# A minibinder for a bacterial hydrogenase maturation protease

Target, hydrogenase maturation protease: MKKSIVCIGSIWITEDMAGLQVYKRLQDTEHPRTVEVFFGGLSGLNLLPFLEQGGRVVFVDNVKGFAAPGRVVVLDQSQVIASRELRHYGHGAGLPFLLTVLPEVCTGTMPREIFLVGIEEKFTSESVQEAACLSLQIAENGRCCHGKEL

Starting binder: PETEEERRARIRKRIAILKAYLRELFREYYRLVRDGDASEEEIEEVEDLIEYVEEMIEEAEAQL

This is the structural model for those sequences.
């Protein structure tokens, strides 16, 4: 099964760089060769090719409105889609819409599982490290059912 | 399996959504340029995204 992490964000806009920081952390960390790590750039329909290769996809992005500032959250596909009223224009706001329309516009193989690892508002060295670790764990193993899923 | 008609309908919907997104990106681009508080690099990042989405549209149109 294909396993990928797609970090979302700007290279230049400081308040939208959490994905870039997690990407850099993952590039500096030895990780399983079974997990591919990409920098996807800005959030939008441009991310569609990452959703046409089947398997499991873990997005990493800035989020707002899910938890206290500085926290790391994990959302499954349904939770990302359900967050449409909390969307922000620009980078994070595109993913709920993309996942909503994916079944109608996909020309490849849809992933079996899609997750988002979000850093609430501003990132820190600690939250970047936590997000990198969680994204690898989820990409490799999926979300554990023992902890009860929402 | 998907029929030719179904395939073309899926591709047309993909094109329509990408074109709507492209219009959104152009609005953002013009806002950034007009407001004048965005860096040249920030503006270039959006220009690159516009070009990438234009390429996606062209690729999809070629598949019709």
């Amino acid at each position: 099964m294909k396993k990928s992490i797609v970090c979302i964000g700007s290279i230049w806009i400081t308040e939208d760089m959490a994905g870039l920081q997690v990407y850099k952390r993952l590039q500096d960390t030895e990780h399983p060769r079974t997990v591919e790590v990409f920098f996807g750039g800005l959030s939008g329909l441009n991310l569609l090719p990452f959703l046409e290769q089947g398997g499991r996809v873990v997005f990493v992005d800035n989020v707002k409105g899910f938890a206290a500032p500085g926290r790391v959250v994990v959302l499954d596909q349904s939770q990302v889609i359900a967050s449409r009223e909390l969307r922000h224009y620009g980078h994070g706001a595109g993913l709920p819409f993309l996942l909503t329309v994916l079944p109608e516009v996909c020309t490849g193989t849809m992933p079996r599982e899609i997750f988002l690892v979000g850093i609430e508002e501003k990132f820190t060295s600690e939250s970047v490290q936590e997000a990198a670790c969680l994204s690898l764990q989820i990409a490799e193993n999926g979300r554990c059912c023992h902890g009860k899923e929402l | 399996p998907e029929t030719e008609e179904e395939r073309r309908a899926r591709i047309r919907k993909r094109i329509a959504i990408l074109k709507a997104y492209l219009r959104e990106l152009f609005r953002e681009y013009y806002r950034l340029v007009r407001d004048g508080d965005a860096s040249e690099e920030e503006i270039e990042e959006v220009e690159d995204l516009i070009e990438y989405v234009e390429e996606m549209i062209e690729e999809a149109e070629a598949q019709l």

All structures and binding effects described here are computed predictions, and none is an experimental measurement.

## The middle of helix 1

The predicted consequence of Y21Q, in the binder's first helix, is weakened binding. Y21 lies against target G44 and L45 and hydrogen-bonds to target N46. The smaller glutamine still touches target L45 and bonds to its backbone, but gives up the other two contacts, which may explain the loss. The starting design remains the baseline, the design on which the next mutant is built.

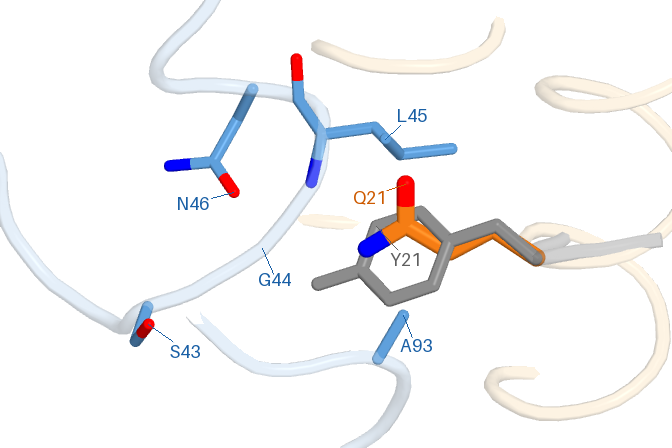
Y21Q near target G44, L45 and N46, with the old side chain in gray, the new one in orange and target residues in blue. Each close-up shows one of several predicted models, with close polar atoms joined by dashes; the discussion ignores those that don't recur across predictions.

The I17L mutant is expected to gain affinity for the target. One turn before position 21, I17 meets a hydrophobic patch formed by target L45, F97 and V101. Leucine keeps only the last two, so the contacts alone do not explain the gain. It branches farther from the backbone and generally suits a helix better, which may help. I17L joins the baseline.

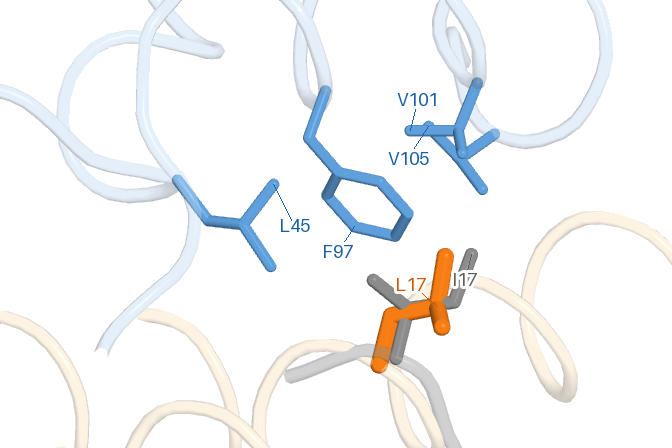
I17L beside target L45, F97, V101 and V105.

The mutant combining Y21L and L32F should, by prediction, bind far less tightly than the baseline. No reliable bound arrangement emerges. In the baseline, Y21 touches target G44, L45, N46 and G92, and leucine cannot reproduce its hydrogen bond to N46. Binder L32, later in helix 1, has no lasting target contact. Position 21 is the likelier cause, though this pair cannot establish that, and neither change is kept.

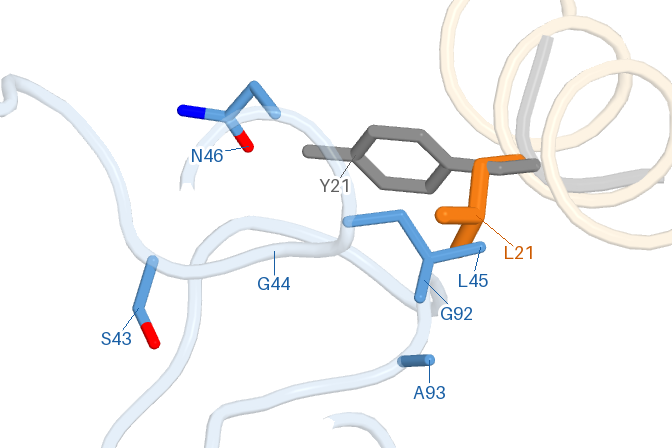
Y21L overlaid on the baseline pose, near target G44, L45, N46 and G92.

Introduced into this binder, Y21F is a large predicted setback for binding. Phenylalanine retains the ring and lacks only the hydroxyl, yet the binder can no longer be placed on the target with confidence. This suggests that the hydrogen bond to target N46 matters and that ring packing alone is insufficient. The baseline keeps its tyrosine.

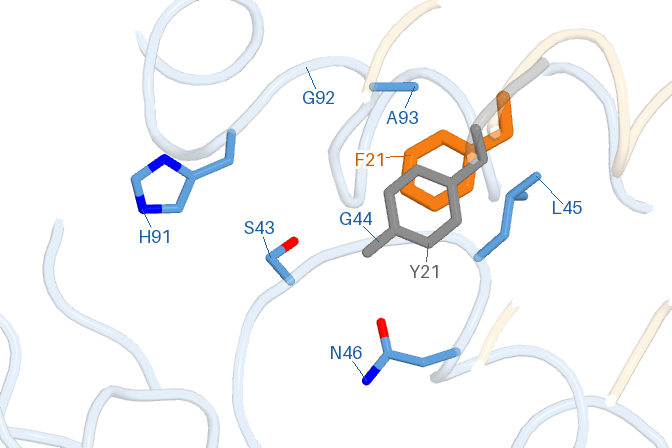
Y21F with target G44, L45, N46, H91 and G92.

## Both helices and the target loops

Once L17V and E42G are introduced, the design becomes a much weaker binder in the model. The shorter V17 loses target F97 and touches V101 and E104. In helix 2, E42 rests against target I13, whereas glycine only grazes W12 and I13. Hydrogen bonds also vanish between binder R14 and target T107, and between binder E45 and the target I11 backbone. Reduced hydrophobic reach and a more flexible helix could both contribute. Both changes are dropped.

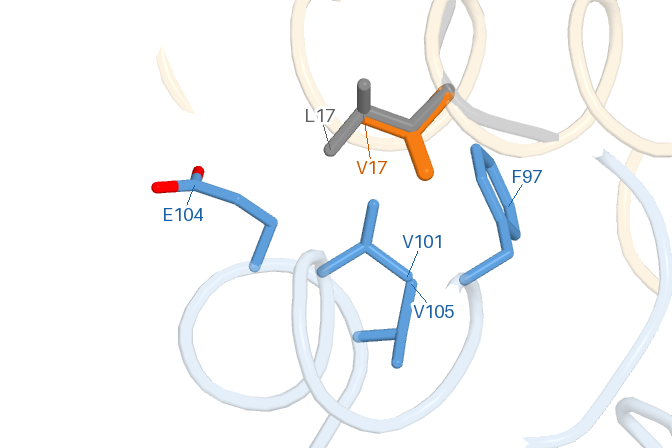
L17V near target F97, V101, E104 and V105, with the old binder overlaid on the new pose.

Versus the baseline, E45H is predicted to bind far worse. From helix 2, E45 hydrogen-bonds to target S10 and the I11 backbone while fitting against target W12 and L42. With histidine, no dependable complex is found. A carboxylate is well suited to accepting hydrogen bonds from a loop, and a rigid ring probably cannot match its geometry. E45 stays.

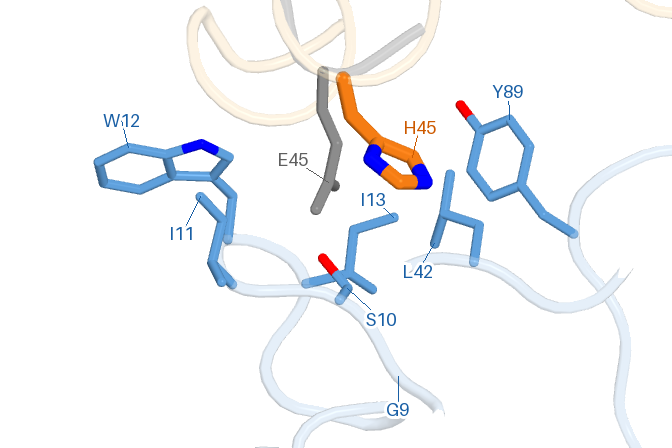
E45H overlaid on the baseline pose, beside target S10, I11, W12 and L42.

The computed consequence of Y21L alone is greatly weakened binding. Again the binder finds no convincing placement, so this change does the damage even without L32F. Like phenylalanine, leucine offers a nonpolar surface to target G44 and L45 but no side-chain hydrogen bond to target N46. The baseline is unchanged.

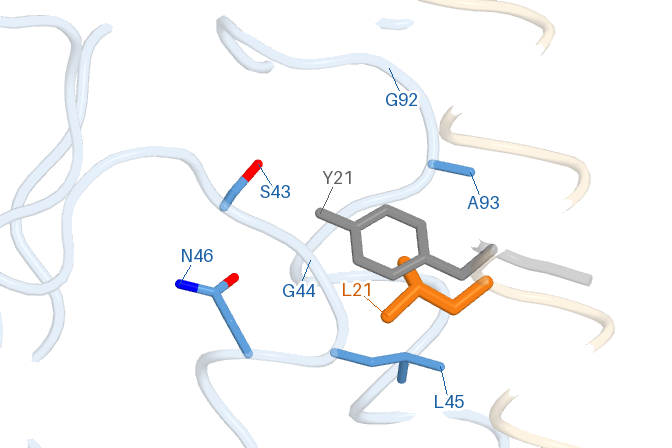
Y21L beside target G44, L45, N46 and G92.

The mutant carrying Y21Q and Y52V is predicted to gain affinity for the target. Q21 now touches target G44 and hydrogen-bonds to both the L45 backbone and N46. In helix 2, Y52 leans on that same target N46, while valine only brushes it. Binder L17 also picks up target L45.

Y21Q alone, in the starting design, lacks the bond to target N46. Removing the bulky Y52 may let it form, but I17L is now present too and Y52V is not tested alone, so the credit cannot be assigned. Both changes enter the baseline.

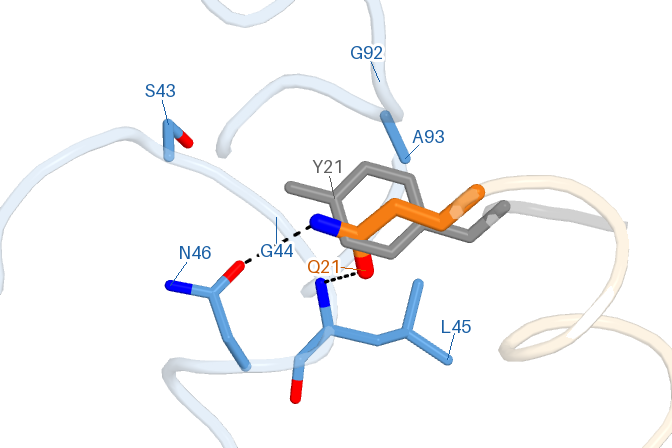
Y21Q in the double mutant, with target G44, L45 and N46.

## Along the helices and out to their ends

The mutant with K13S and L18I, both in helix 1, is expected to bind much less tightly than the baseline. K13 forms a salt bridge with target E104 and lies against V105, while the short, uncharged serine hardly reaches either. I18 keeps the contact that L18 makes with target L45, although binder L17 loses its own. The missing salt bridge is a plausible cause, but shifted packing may contribute. Neither change is retained.

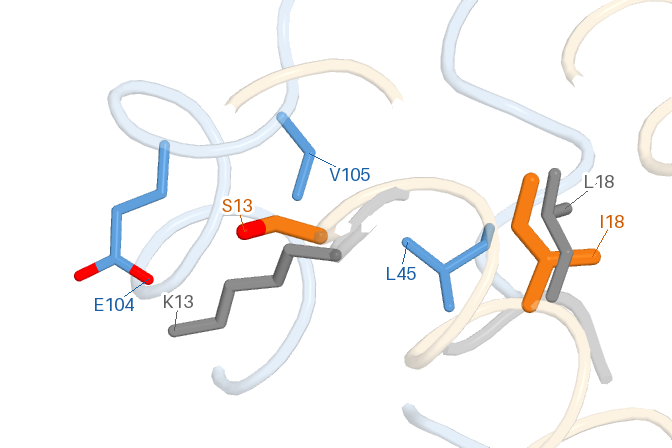
K13S and L18I with target L45, E104 and V105.

Introduced into helix 1, E24G is a major setback for modelled binding. Neither residue makes a persistent target contact, yet the binder sits differently on the target. Direct contacts do not explain this. Glycine may destabilize the helix that presents L17 and Q21, and the change is discarded.

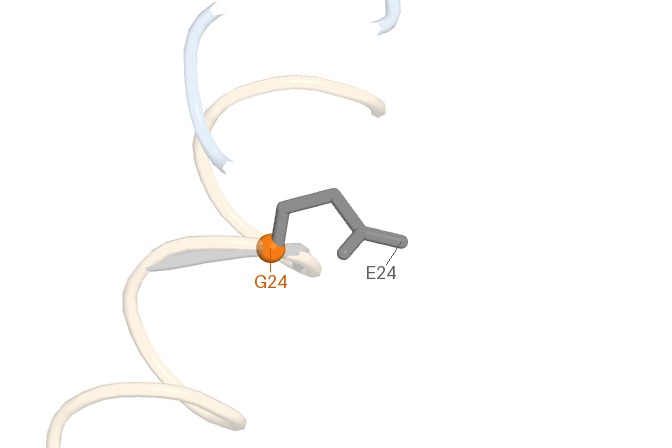
E24G with the old binder overlaid on the new pose and no target residue close enough to draw.

Once Q63M is introduced, the design is predicted to be neither a tighter nor a weaker binder. Q63, at the end of helix 2, has no regular partner, whereas methionine reaches target T107. An added contact at the rim need not improve a design, and the baseline keeps Q63.

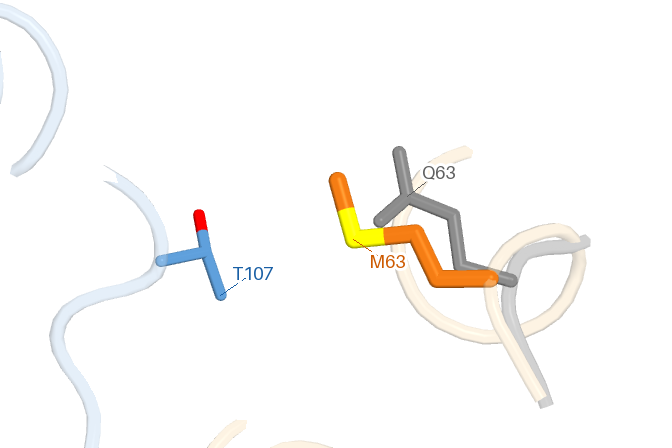
Q63M beside target T107.

Versus the baseline, P1H binds about equally well in the model. Neither proline nor histidine at the binder's N-terminus engages the target consistently, which fits the neutral outcome. The change is not carried forward.

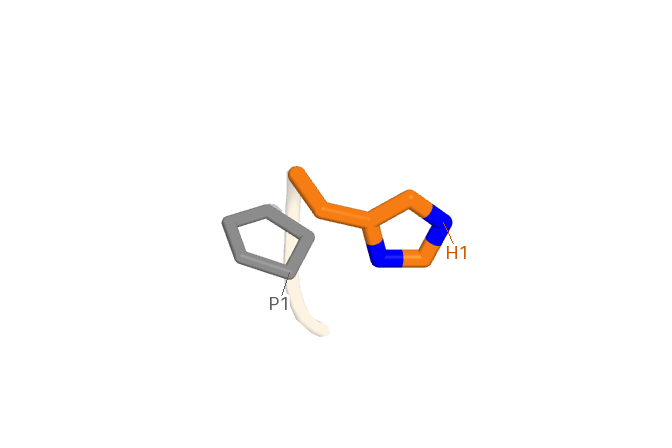
P1H, with no target residue near enough to show.

## Helix 2 and its neighbours in helix 1

The predicted consequence of L49M is weakened binding. Both side chains reach from helix 2 to target L42 and N46, so the differences lie nearby. Binder Q21 gains contact with target L45 but loses its hydrogen bond to N46, while binder R14 and L17 lose target L48 and L45, respectively. The longer, more flexible methionine may disturb the fit of its neighbours. L49 stays.

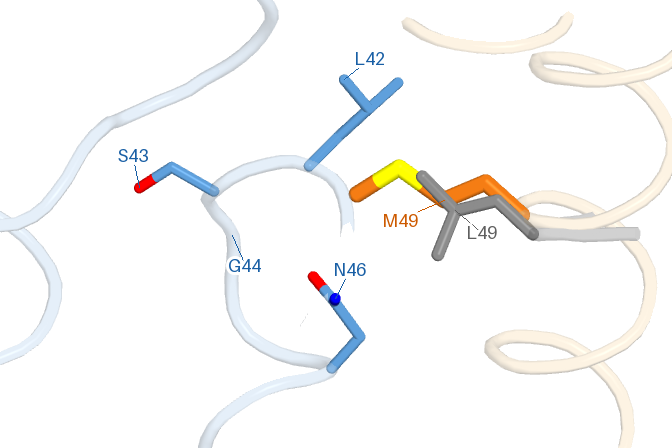
L49M with target L42, S43, G44 and N46.

The E47A mutant is expected to keep roughly the affinity of the baseline. This helix 2 position has no stable target contact before or after, and alanine suits a helix, so the glutamate appears dispensable for binding. With no clear gain, the baseline stands.

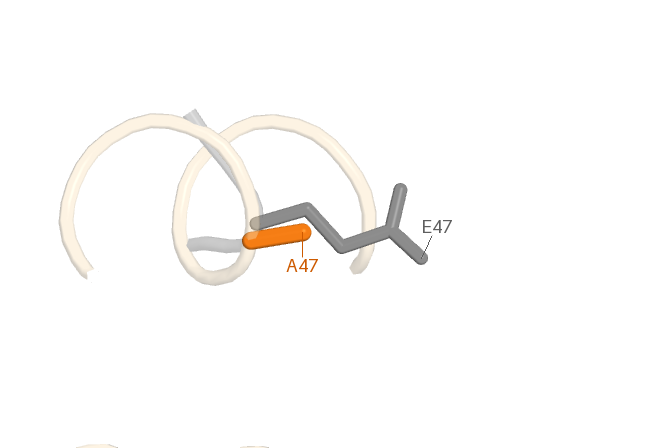
E47A, with no target residue within drawing distance.

The mutant pairing E42I with V53R should, by prediction, bind far less tightly than the baseline. It yields no trustworthy bound structure. In the baseline, E42 touches target I13 and V53 just reaches target N46. A long, charged arginine could crowd the area around N46, or isoleucine could fit poorly beside I13, but the two effects cannot be separated. Both changes are rejected.

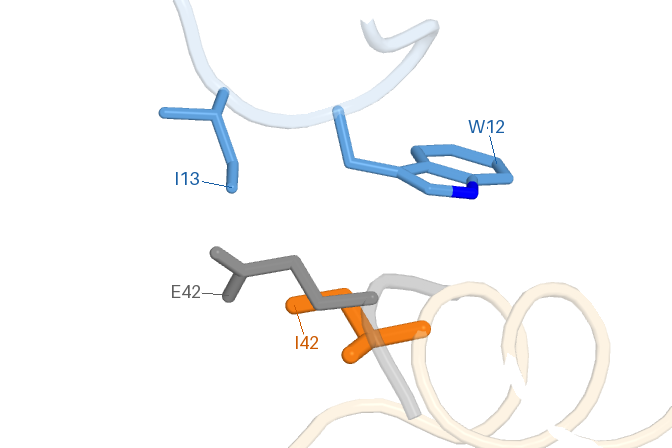
E42I beside target W12 and I13.

Introduced into this binder, I43V is an essentially neutral change for predicted binding. Neither side chain holds a contact with the target, and helix 2 seems to tolerate the slightly smaller one. The baseline retains I43.

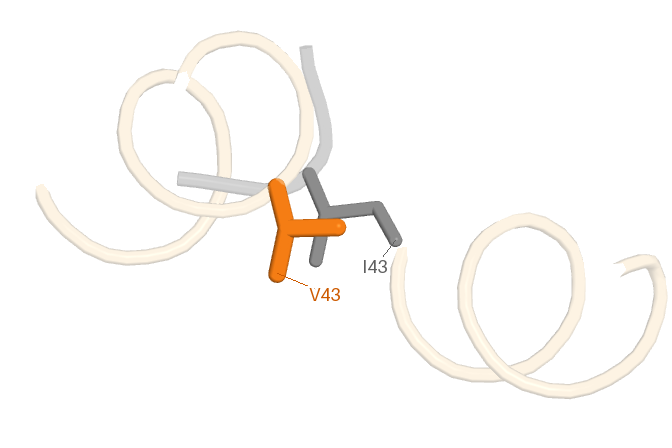
I43V, with no target residue close enough to appear.

Once Q21S and M56V are introduced, the design is computed to be a much weaker binder. Its position on the target becomes uncertain. Serine is polar but probably too short to make the hydrogen bonds of Q21 to target L45 and N46. Valine likewise lacks the reach of M56, which spans target N46, L48 and P49 from helix 2. Either shortening could be responsible, and neither is kept.

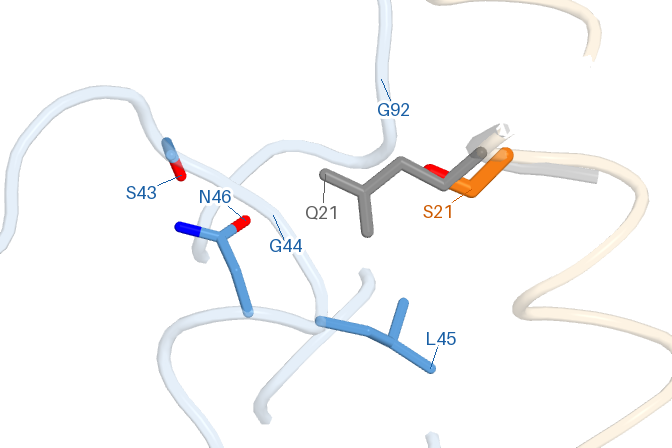
Q21S overlaid on the baseline pose, near target G44, L45 and N46.

Versus the baseline, E42Q is predicted to bind about equally well. Glutamine rests on target I13 just as glutamate does, suggesting that this contact does not need a negative charge. E42 remains in the baseline.

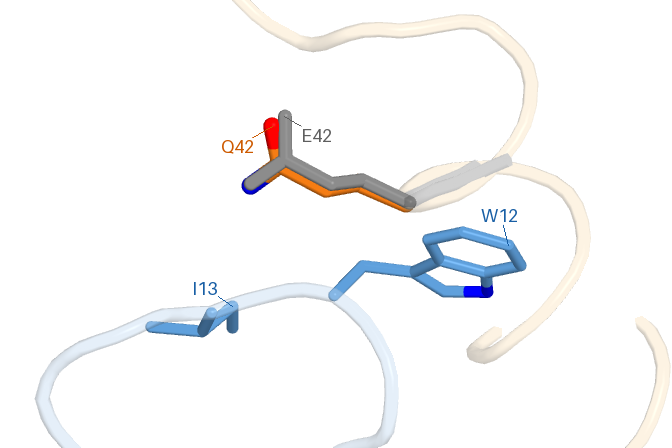
E42Q next to target W12 and I13.

The modelled consequence of R10E with V53Q is greatly weakened binding. No well-defined complex results. In helix 1, R10 donates a hydrogen bond to the target P103 backbone and touches V105. Glutamate cannot donate that bond and may be repelled by target E104. V53Q also puts a longer, polar side chain near target N46, so the cause is unresolved. Both changes are dropped.

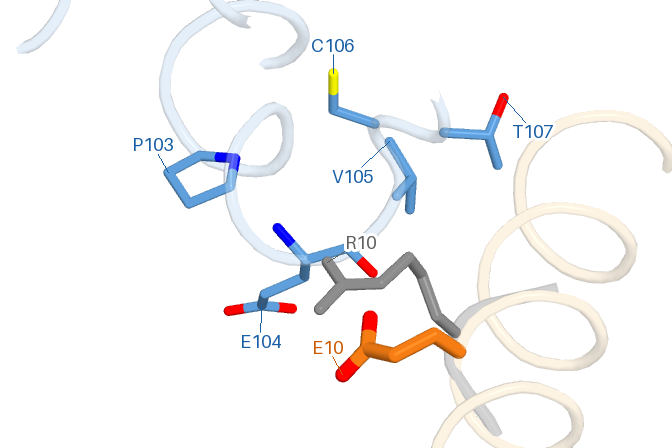
R10E overlaid on the baseline pose, beside target P103, E104 and V105.

## The whole interface

The best design carries I17L, Y21Q and Y52V. It is predicted to bind better than the starting design, and its interface is modelled with confidence.

Final binder: PETEEERRARIRKRIALLKAQLRELFREYYRLVRDGDASEEEIEEVEDLIEVVEEMIEEAEAQL

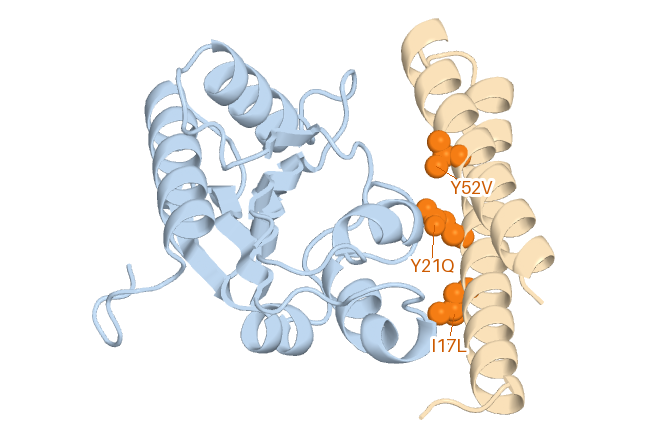
The final complex, with the target in pale blue, the binder in pale orange and side chains that differ from the start as orange spheres.

At the centre of the interface, the predictions favor a side chain at binder position 21 that can hydrogen-bond to target N46. Tyrosine serves, and glutamine does better in the company of L17 and V52. Around it they favor hydrophobic packing: leucine at 17 against target L45, F97 and V101, and leucine over methionine at 49. The best design also keeps L18, V53 and M56, though none is varied alone.

On one flank, the predictions favor glutamate at binder position 45, bonding to the target loop at S10 and I11, with glutamate or glutamine at binder position 42. On the other, binder R10, K13 and R14 offer long, positive side chains to the target backbone and to acidic target E104 and E52, although their individual contributions are not isolated.

The predictions argue against nonpolar residues at binder position 21, histidine at 45, and glycine within a helix, even away from the target. The changes tried at binder positions 1, 43, 47 and 63 make little predicted difference.